Side-chain preferences of a nanobody designed against a Bacillota phosphatase

A phenylalanine set in a loop, between an isoleucine and an alanine, is the most distinctive residue of the site considered here. It belongs to the target, a protein-arginine (tyrosine) phosphatase from Bacillota, and the binder is a nanobody of 126 residues.

Target sequence: MNILFVCTGNTCRSPMAQALLEEVAKEKGLDIKVKSAGIFALDGQEASKNAIEVLKSEGIDLRDHRARIIYRDLLEEADLILTMGISHKRVLLSKFDFIQGKIYTLKEYAYGKEEDIDDPFGGDIQAYDKAKVEIKEALKEMVKQWK

Starting nanobody: QVQLVESGGGLVQPGGSLRLSCAASGFSFKTERYYKMGWFRQAPGQGLEAVAAINSNDGRTYYADSVKGRFTISRDNSKNTLYLQMNSLRAEDTAVYYCAAALLRRGRIRTWVFYWGQGTLVTVSS

Computed backbone of the complex, before any changes:
């Protein structure tokens, strides 16, 4: 099962979501592959310093993350596309017809409510921690439903 | 009321050059704190492809592998205009080219809002 997380820059929310789900999959022995990308990502850019810092408390080293711009093959190979916000979902649907039926916001997929994960970009470590917690809780609910 | 207006498309022979312009209004490159801009293209019968992008805060750029070394994205803050210089054009570069912007808006939550131009047709044919 191939899962793709999408945000704007692929330096804040979607790298955290990818890494957190990868950790859960390892712990629970789930057969999933996880990737992340951004609609306006700069290929090869590192995750934000605050994203790296807050993931340390989870035992996750995010320093190896390299940002990836979204492209058609990523969308095609994904079985499930999870966007950090509504605006990402709308943009992708407006440009790629074939992803209908496999794209949701993360909160929509986890809770049935089409909502955003608040973007910590430009914020302090507390904003990143809040985003991390929101993502982690949504992922926990999502994985619970897979059992 | 953000608007993006592209110009500079047209018919060009293989190996030729074109320069696309995107005049932005409704926000200022000088004063907008967080924005991204870029060029996307769509060839007939194909999906949208990101071509090049630039980040407001550090000026870093992205280029698709298919255009690296041939295309250059740039901006002129005094004219509020984004550019795409296209050199060594090939038939596979034929597409409608769209200027796009993502602006960070703050309300009850922070969200990116995406704006698109109308597109400009580039045809590379002998």
């Amino acid at each position: 099962m191939n899962i793709l997380f999408v945000c704007t820059g692929n330096t804040c929310r979607s790298p955290m979501a990818q890494a957190l789900l990868e950790e859960v999959a390892k712990e629970k022995g789930l057969d999933i592959k996880v990737k992340s990308a951004g609609i306006f990502a700069l290929d090869g850019q590192e995750a934000s310093k605050n994203a790296i810092e807050v993931l340390k408390s989870e035992g996750i080293d995010l320093r190896d993350h390299r940002a990836r711009i979204i492209y058609r093959d990523l969308l095609e190979e994904a079985d499930l596309i999870l966007t950090m916000g509504i605006s990402h979902k709308r943009v992708l649907l407006s440009k790629f017809d074939f992803i209908q039926g496999k794209i949701y916001t993360l909160k929509e997929y986890a809770y049935g409510k089409e909502e955003d994960i608040d973007d910590p970009f430009g914020g302090d470590i507390q904003a990143y921690d809040k985003a991390k917690v929101e993502i982690k809780e949504a992922l926990k609910e999502m994985v619970k439903q897979w059992k | 009321q953000v608007q993006l207006v592209e110009s500079g498309g047209g018919l060009v022979q293989p190996g030729g050059s074109l320069r696309l312009s995107c005049a932005a209004s409704g926000f200022s490159f000088k004063t907008e704190r967080y924005y991204k801009m870029g060029w996307f293209r769509q060839a007939p019968g194909q999906g949208l492809e990101a071509v090049a992008a630039i980040n407001s805060n550090d000026g870093r750029t992205y280029y698709a592998d298919s255009v690296k070394g041939r295309f250059t994205i740039s901006r002129d803050n005094s004219k509020n205009t984004l550019y795409l210089q296209m050199n060594s054009l090939r038939a596979e570069d034929t597409a409608v080219y769209y200027c796009a912007a993502a602006l960070l808006r703050r309300g009850r939550i922070r969200t990116w809002v995406f704006y698109w131009g109308q597109g400009t047709l580039v045809t590379v044919s002998s």

Numbering runs sequentially along each chain and follows no antibody scheme. In the starting complex, target Phe40 meets side chains from every complementarity-determining region (CDR) and from the framework, while CDR3 also forms hydrogen bonds along the target loop from Asp116 to Phe121. All structures and effects described here are computational predictions, untested by experiment. Mutations are always in the binder, and each variant is compared with the reference, the best design up to that point.

(1) Gly38→Tyr, Ala53→Phe and Ala100→Ile enlarge small residues around target Phe40, which the alanines contact and the glycine only grazes. In this variant, predicted recognition of the target is far poorer than in the starting design. No reliable binding geometry emerges. The added bulk probably fills the space that the target ring needs, although no single mutation can be blamed.

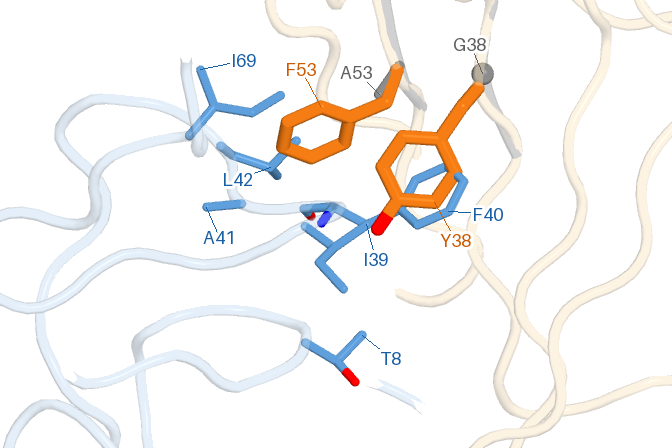
Ala53→Phe and Gly38→Tyr are overlaid on the starting pose near target Ile39, Phe40 and Leu42, with old side chains gray, new ones orange and target residues blue. In every panel, a dashed line is a polar contact in that particular model; the text follows the consensus of the predictions, so the two can differ.

(2) Lys36→Tyr replaces a CDR1 residue lying against target Thr8 and Phe40. Relative to the reference, the mutation is predicted to favor complex formation, and it is carried forward. Tyrosine keeps the same partners. Its ring plausibly suits the neighboring phenylalanine better than a flexible, charged chain does.

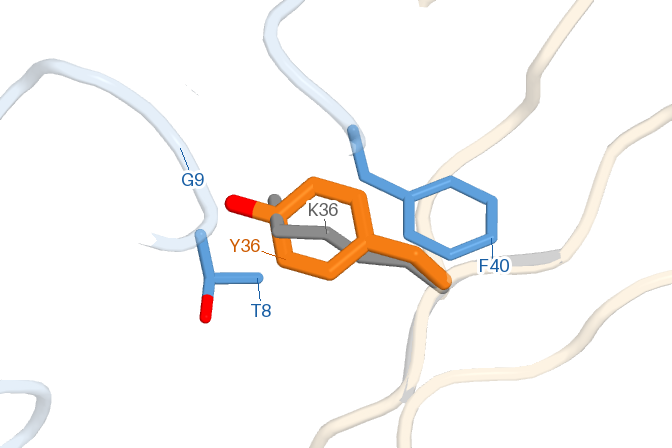
Lys36→Tyr is shown beside target Thr8, Gly9 and Phe40.

(3) Glu32→Tyr, Tyr36→Lys and Val113→Ser are introduced together; of the original residues, only Tyr36 has steady target partners, Thr8 and Phe40. Computed affinity worsens. Lysine still reaches these partners, and binder Arg110 gains a hydrogen bond to the backbone of target Asp119, but binder Arg60 leaves target Gln45 and binder Thr111 loses its bond to target Asp116. Removal of the ring at position 36 is a likely contributor.

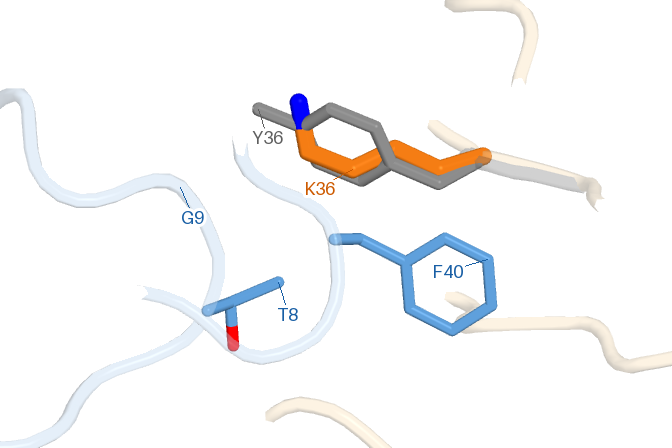
Tyr36→Lys is shown with target Thr8, Gly9 and Phe40.

(4) Phe114→Asn alters a CDR3 residue nestled among target Ile39, Phe40, Ser87, His88 and Val91. In this variant, modelled recognition is poorer than in the reference. The binder can no longer be placed with confidence, presumably because a small amide cannot replace a ring in this largely apolar hollow.

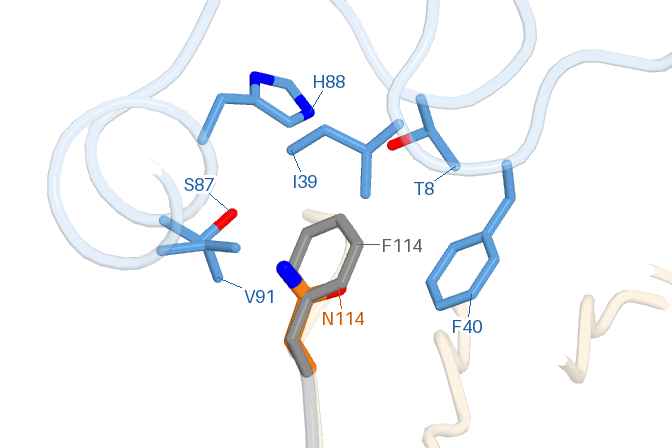
Phe114→Asn is shown among target Ile39, Phe40, Ser87, His88 and Val91.

(5) Tyr36→Ile exchanges the ring beside target Thr8 and Phe40 for a branched aliphatic chain. Relative to the reference, it seems in the model to disfavor complex formation. Isoleucine retains target Phe40 but misses Thr8, and binder Trp112 parts from target Phe121. Hydrophobicity alone appears insufficient without the reach of tyrosine.

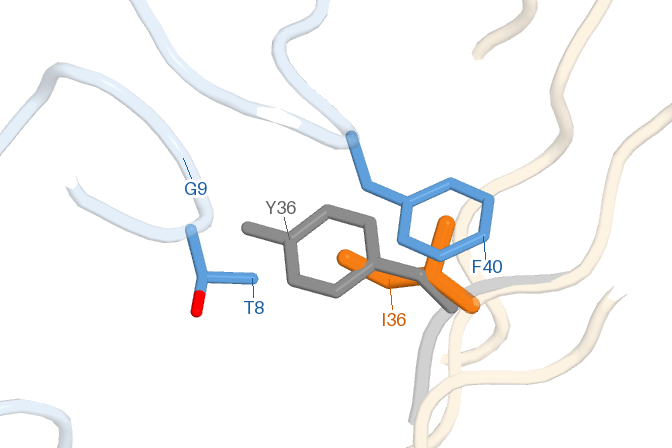
Tyr36→Ile is shown next to target Thr8, Gly9 and Phe40.

(6) Tyr34→Asn in CDR1 accompanies Asp58→Gly and Arg60→Gly in CDR2. Beforehand, Tyr34 rests on target Phe121 and Gly122, Arg60 rests on target Leu42 and Gln45, and Asp58 has no lasting partner. Predicted affinity improves, and all three mutations enter the reference. Asn34 keeps only target Phe121, while Gly60 merely brushes target Leu42. These diminished contacts do not explain the gain, though the glycines may relax the CDR2 turn.

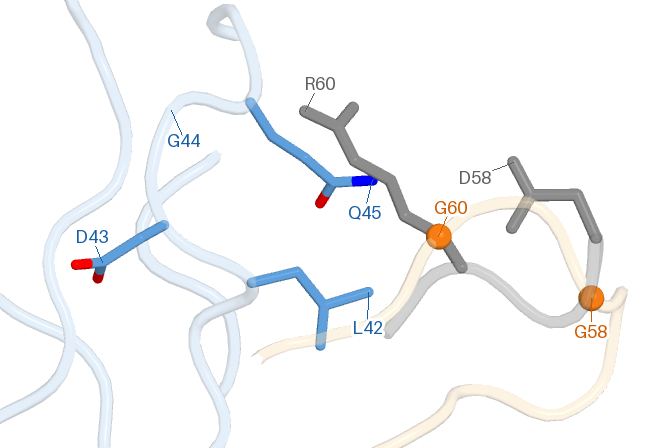
Arg60→Gly and Asp58→Gly are shown near the target segment from Leu42 to Gln45.

(7) Tyr62→Ser is paired with Arg110→Asn. Tyr62 of CDR2 covers target Leu42, Asp43 and Ile69; Arg110 of CDR3 touches target Asp119 and hydrogen-bonds to Asp118 and the Phe121 backbone. In this variant, recognition is predicted to be poorer than in the reference. Ser62 retains only target Leu42, while Asn110 trades the Phe121 bond for bonds to the Asp119 backbone. Binder Ala100 also replaces Ala53 against target Phe40. The lost aromatic surface may outweigh the new hydrogen bonds.

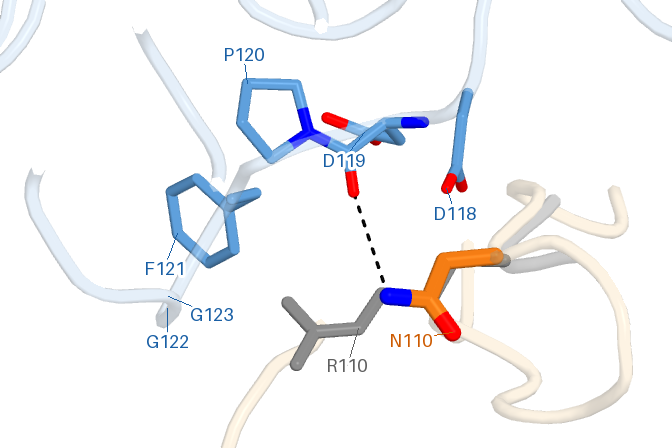
Arg110→Asn is shown alongside target Asp118, Asp119 and Phe121.

(8) Thr31→Asn changes a CDR1 residue with no persistent target contact. Relative to the reference, it seems to leave modelled complex formation essentially unaffected, and it is not retained. Asparagine likewise finds no partner, as expected of a position outside the interface.

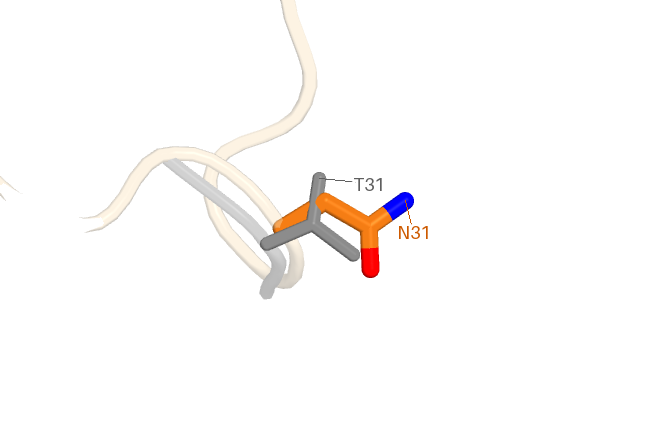
Thr31→Asn is shown with no target residue near enough to be drawn.

(9) Glu32→Gln removes the charge from the adjacent residue, which also lacks a steady partner. Computed affinity is roughly maintained, and the reference stands. Glutamine stays clear of the target, suggesting that this charge matters little.

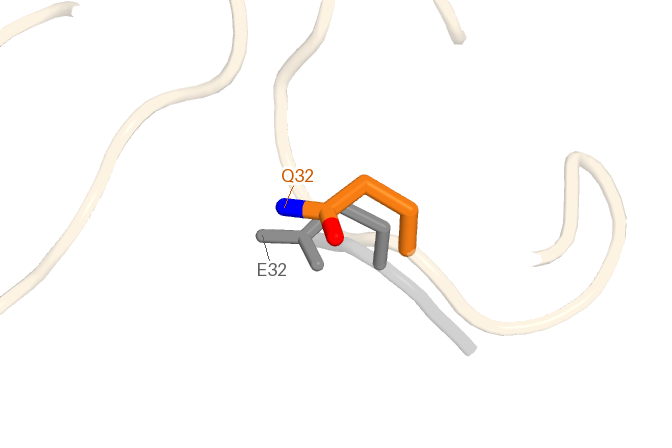
Glu32→Gln is shown with the target too distant to appear.

(10) Met37→Leu, Tyr62→Asn and Ala101→Ile are combined. Met37 and Ala101 scarcely reach target Phe40, whereas Tyr62 spans target Leu42, Asp43 and Ile69. In this variant, predicted recognition is much poorer than in the reference. Leu37 and Ile101 remain marginal, Asn62 keeps only target Leu42, and binder Ala100 again takes over from Ala53 at target Phe40. The parallel with variant 7 implicates the loss of Tyr62, although the other mutations may disturb the nanobody's own packing.

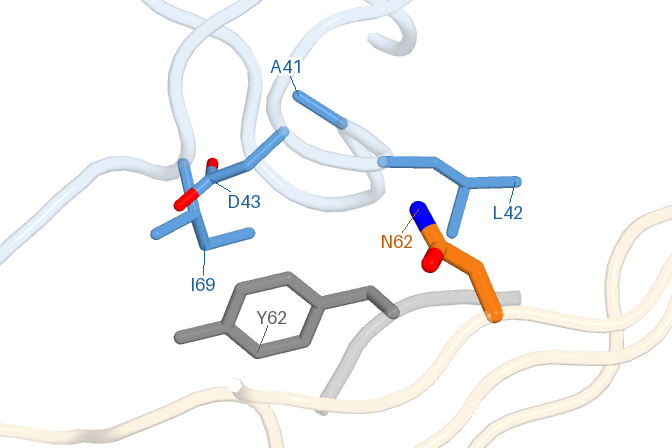
Tyr62→Asn is shown against target Leu42, Asp43 and Ile69.

(11) Asn55→Leu and Thr61→Ser in CDR2 accompany Leu104→Asp in CDR3. Asn55 lies against target Leu42, which Thr61 only skims, and Leu104 lightly touches target Asp119 and Phe121. Relative to the reference, the set is predicted to disfavor complex formation strongly. No dependable arrangement of the complex is obtained. Repulsion between the new aspartate and target Asp119 is one possible cause.

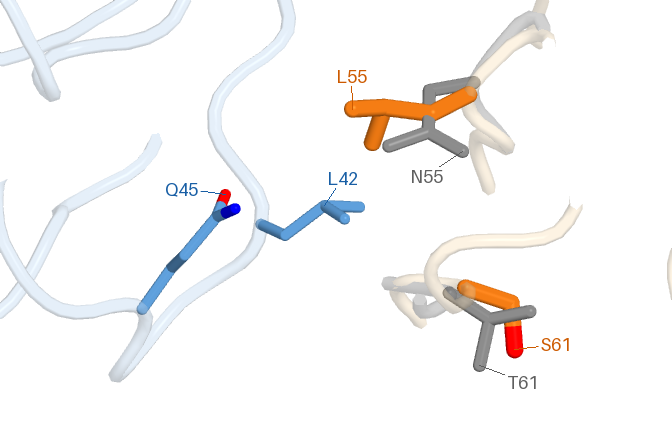
Asn55→Leu and Thr61→Ser are shown near target Leu42 and Gln45.

(12) Tyr36→Lys, now made alone, removes the ring that meets target Thr8 and Phe40. Expected affinity worsens sharply. Lysine touches the same residues, so the difference probably lies in the quality of packing and the cost of partly burying a charge.

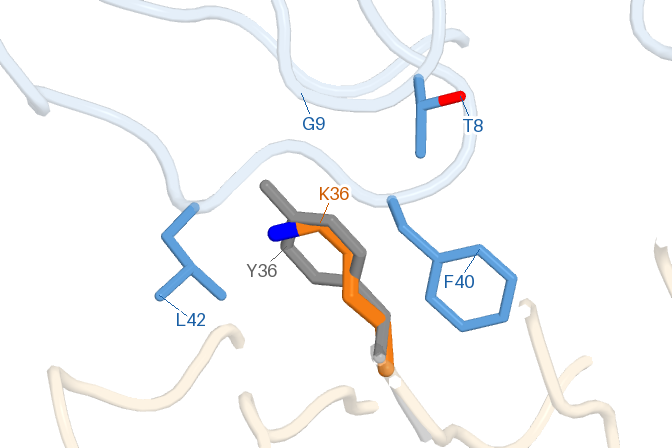
Tyr36→Lys is shown with target Thr8, Phe40 and Leu42.

(13) Trp112→Tyr alters a CDR3 residue that contacts target Thr8 and Phe121, hydrogen-bonds to target Asp119, and bonds through its backbone to target Ser87. In this variant, computed recognition is poorer than in the reference. Tyrosine preserves the Thr8 and Ser87 interactions but loses those with Asp119 and Phe121. The indole apparently offers a breadth and a donor geometry that a phenol cannot reproduce.

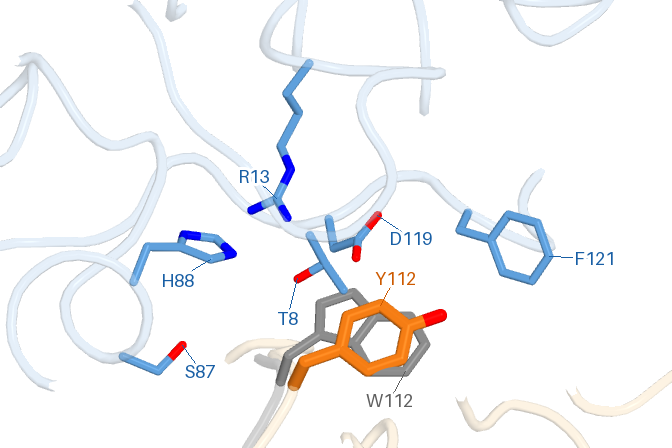
Trp112→Tyr is shown among target Thr8, Ser87, Asp119 and Phe121.

(14) Arg110→Val is combined with Val113→Ser. Arg110 engages target Asp118, Asp119 and the Phe121 backbone, while Val113 has no stable partner. Relative to the reference, the pair is predicted to favor complex formation, and both mutations are kept. Val110 gives up target Phe121 but retains Asp118 and Asp119, adding a backbone-to-backbone bond with the latter; Ser113 remains unengaged. Elsewhere, binder Arg106 bonds to the target Phe121 backbone and binder Phe114 reaches target Thr8, while binder Ala53 and Ile109 release target Phe40 and Asp118, respectively. A β-branched valine may encourage an extended backbone suited to such pairing, but neither mutation is examined alone.

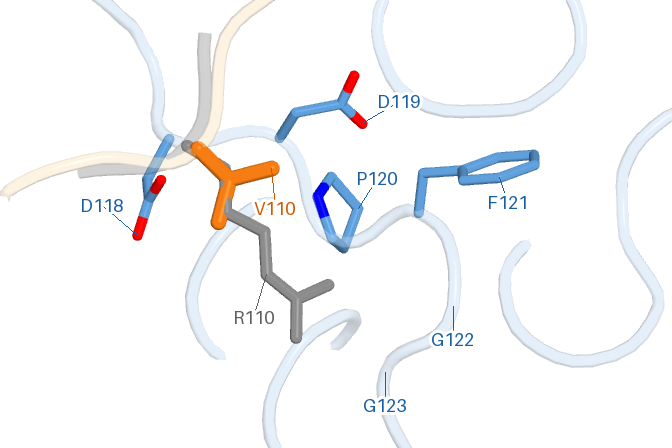
Arg110→Val is shown alongside target Asp118, Asp119 and Phe121.

(15) Leu104→Ile and Trp112→Pro change a leucine resting on target Phe121 and the tryptophan engaging target Thr8, Ser87 and Asp119. Predicted affinity falls steeply, and the binding geometry becomes uncertain. Proline lacks both the indole and a backbone NH, which makes it the likelier cause, though the isoleucine may contribute.

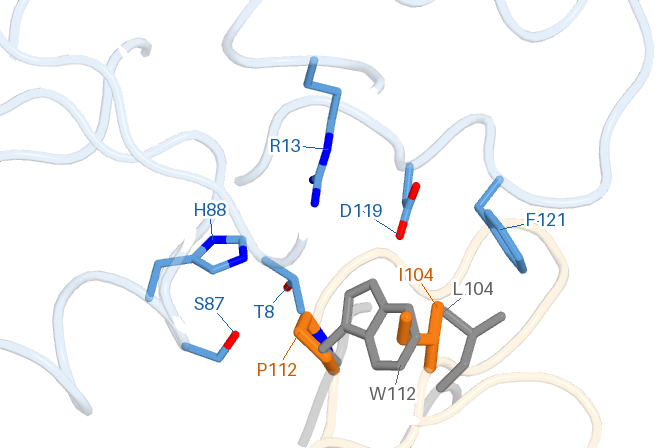
Trp112→Pro and Leu104→Ile are shown near target Thr8, Ser87, Asp119 and Phe121.

(16) Tyr36→Trp enlarges the ring that now contacts target Thr8, Phe40 and Leu42. In this variant, modelled recognition is poorer than in the reference. Tryptophan keeps target Phe40 and Leu42 but exchanges Thr8 for Ala41, and binder Asn55 loses target Leu42. The larger ring seems to fit only by shifting away from the position that tyrosine occupies.

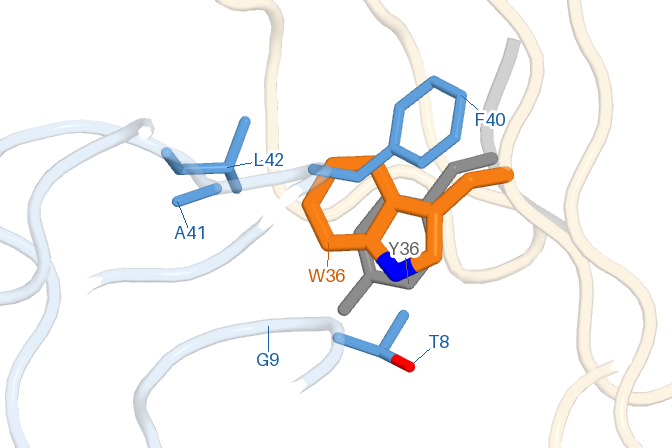
Tyr36→Trp is shown beside target Thr8, Phe40, Ala41 and Leu42.

The best design overall is variant 14, which carries Tyr34→Asn, Lys36→Tyr, Asp58→Gly, Arg60→Gly, Arg110→Val and Val113→Ser. It is predicted to be far better than the starting nanobody, and its interface is modelled with confidence.

Final sequence: QVQLVESGGGLVQPGGSLRLSCAASGFSFKTERNYYMGWFRQAPGQGLEAVAAINSNGGGTYYADSVKGRFTISRDNSKNTLYLQMNSLRAEDTAVYYCAAALLRRGRIVTWSFYWGQGTLVTVSS

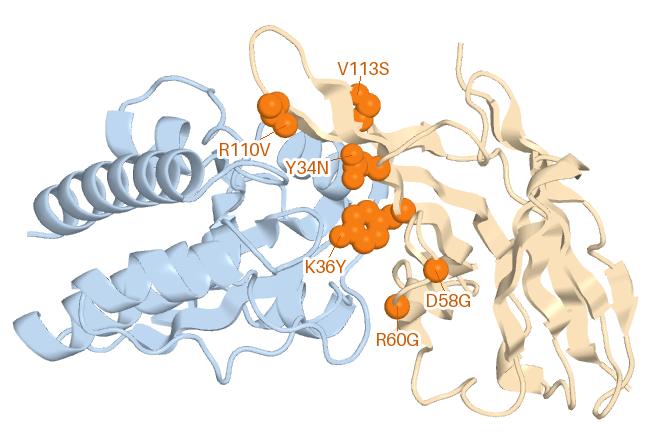
The final complex is shown with the target pale blue, the binder pale orange and the side chains that differ from the start as orange spheres.

Taken together, the predictions favor a binder that surrounds target Phe40 with aromatic side chains while leaving room for its ring. Binder position 36 prefers tyrosine to lysine, isoleucine or tryptophan, and Phe114 suits the hollow between that target loop and the helix bearing Ser87, His88 and Val91. Binder Trp112 supplies both packing and a hydrogen bond to target Asp119. On the weaker evidence of combined mutations, the predictions also favor Tyr62 over target Leu42 and Ile69, glycines at binder positions 58 and 60, and a valine at 110 whose backbone pairs with the acidic target loop. They argue against enlarging binder positions 38, 53 and 100 together, against small polar residues at 62 or 114, and, more tentatively, against proline at 112 or an acidic residue at 104.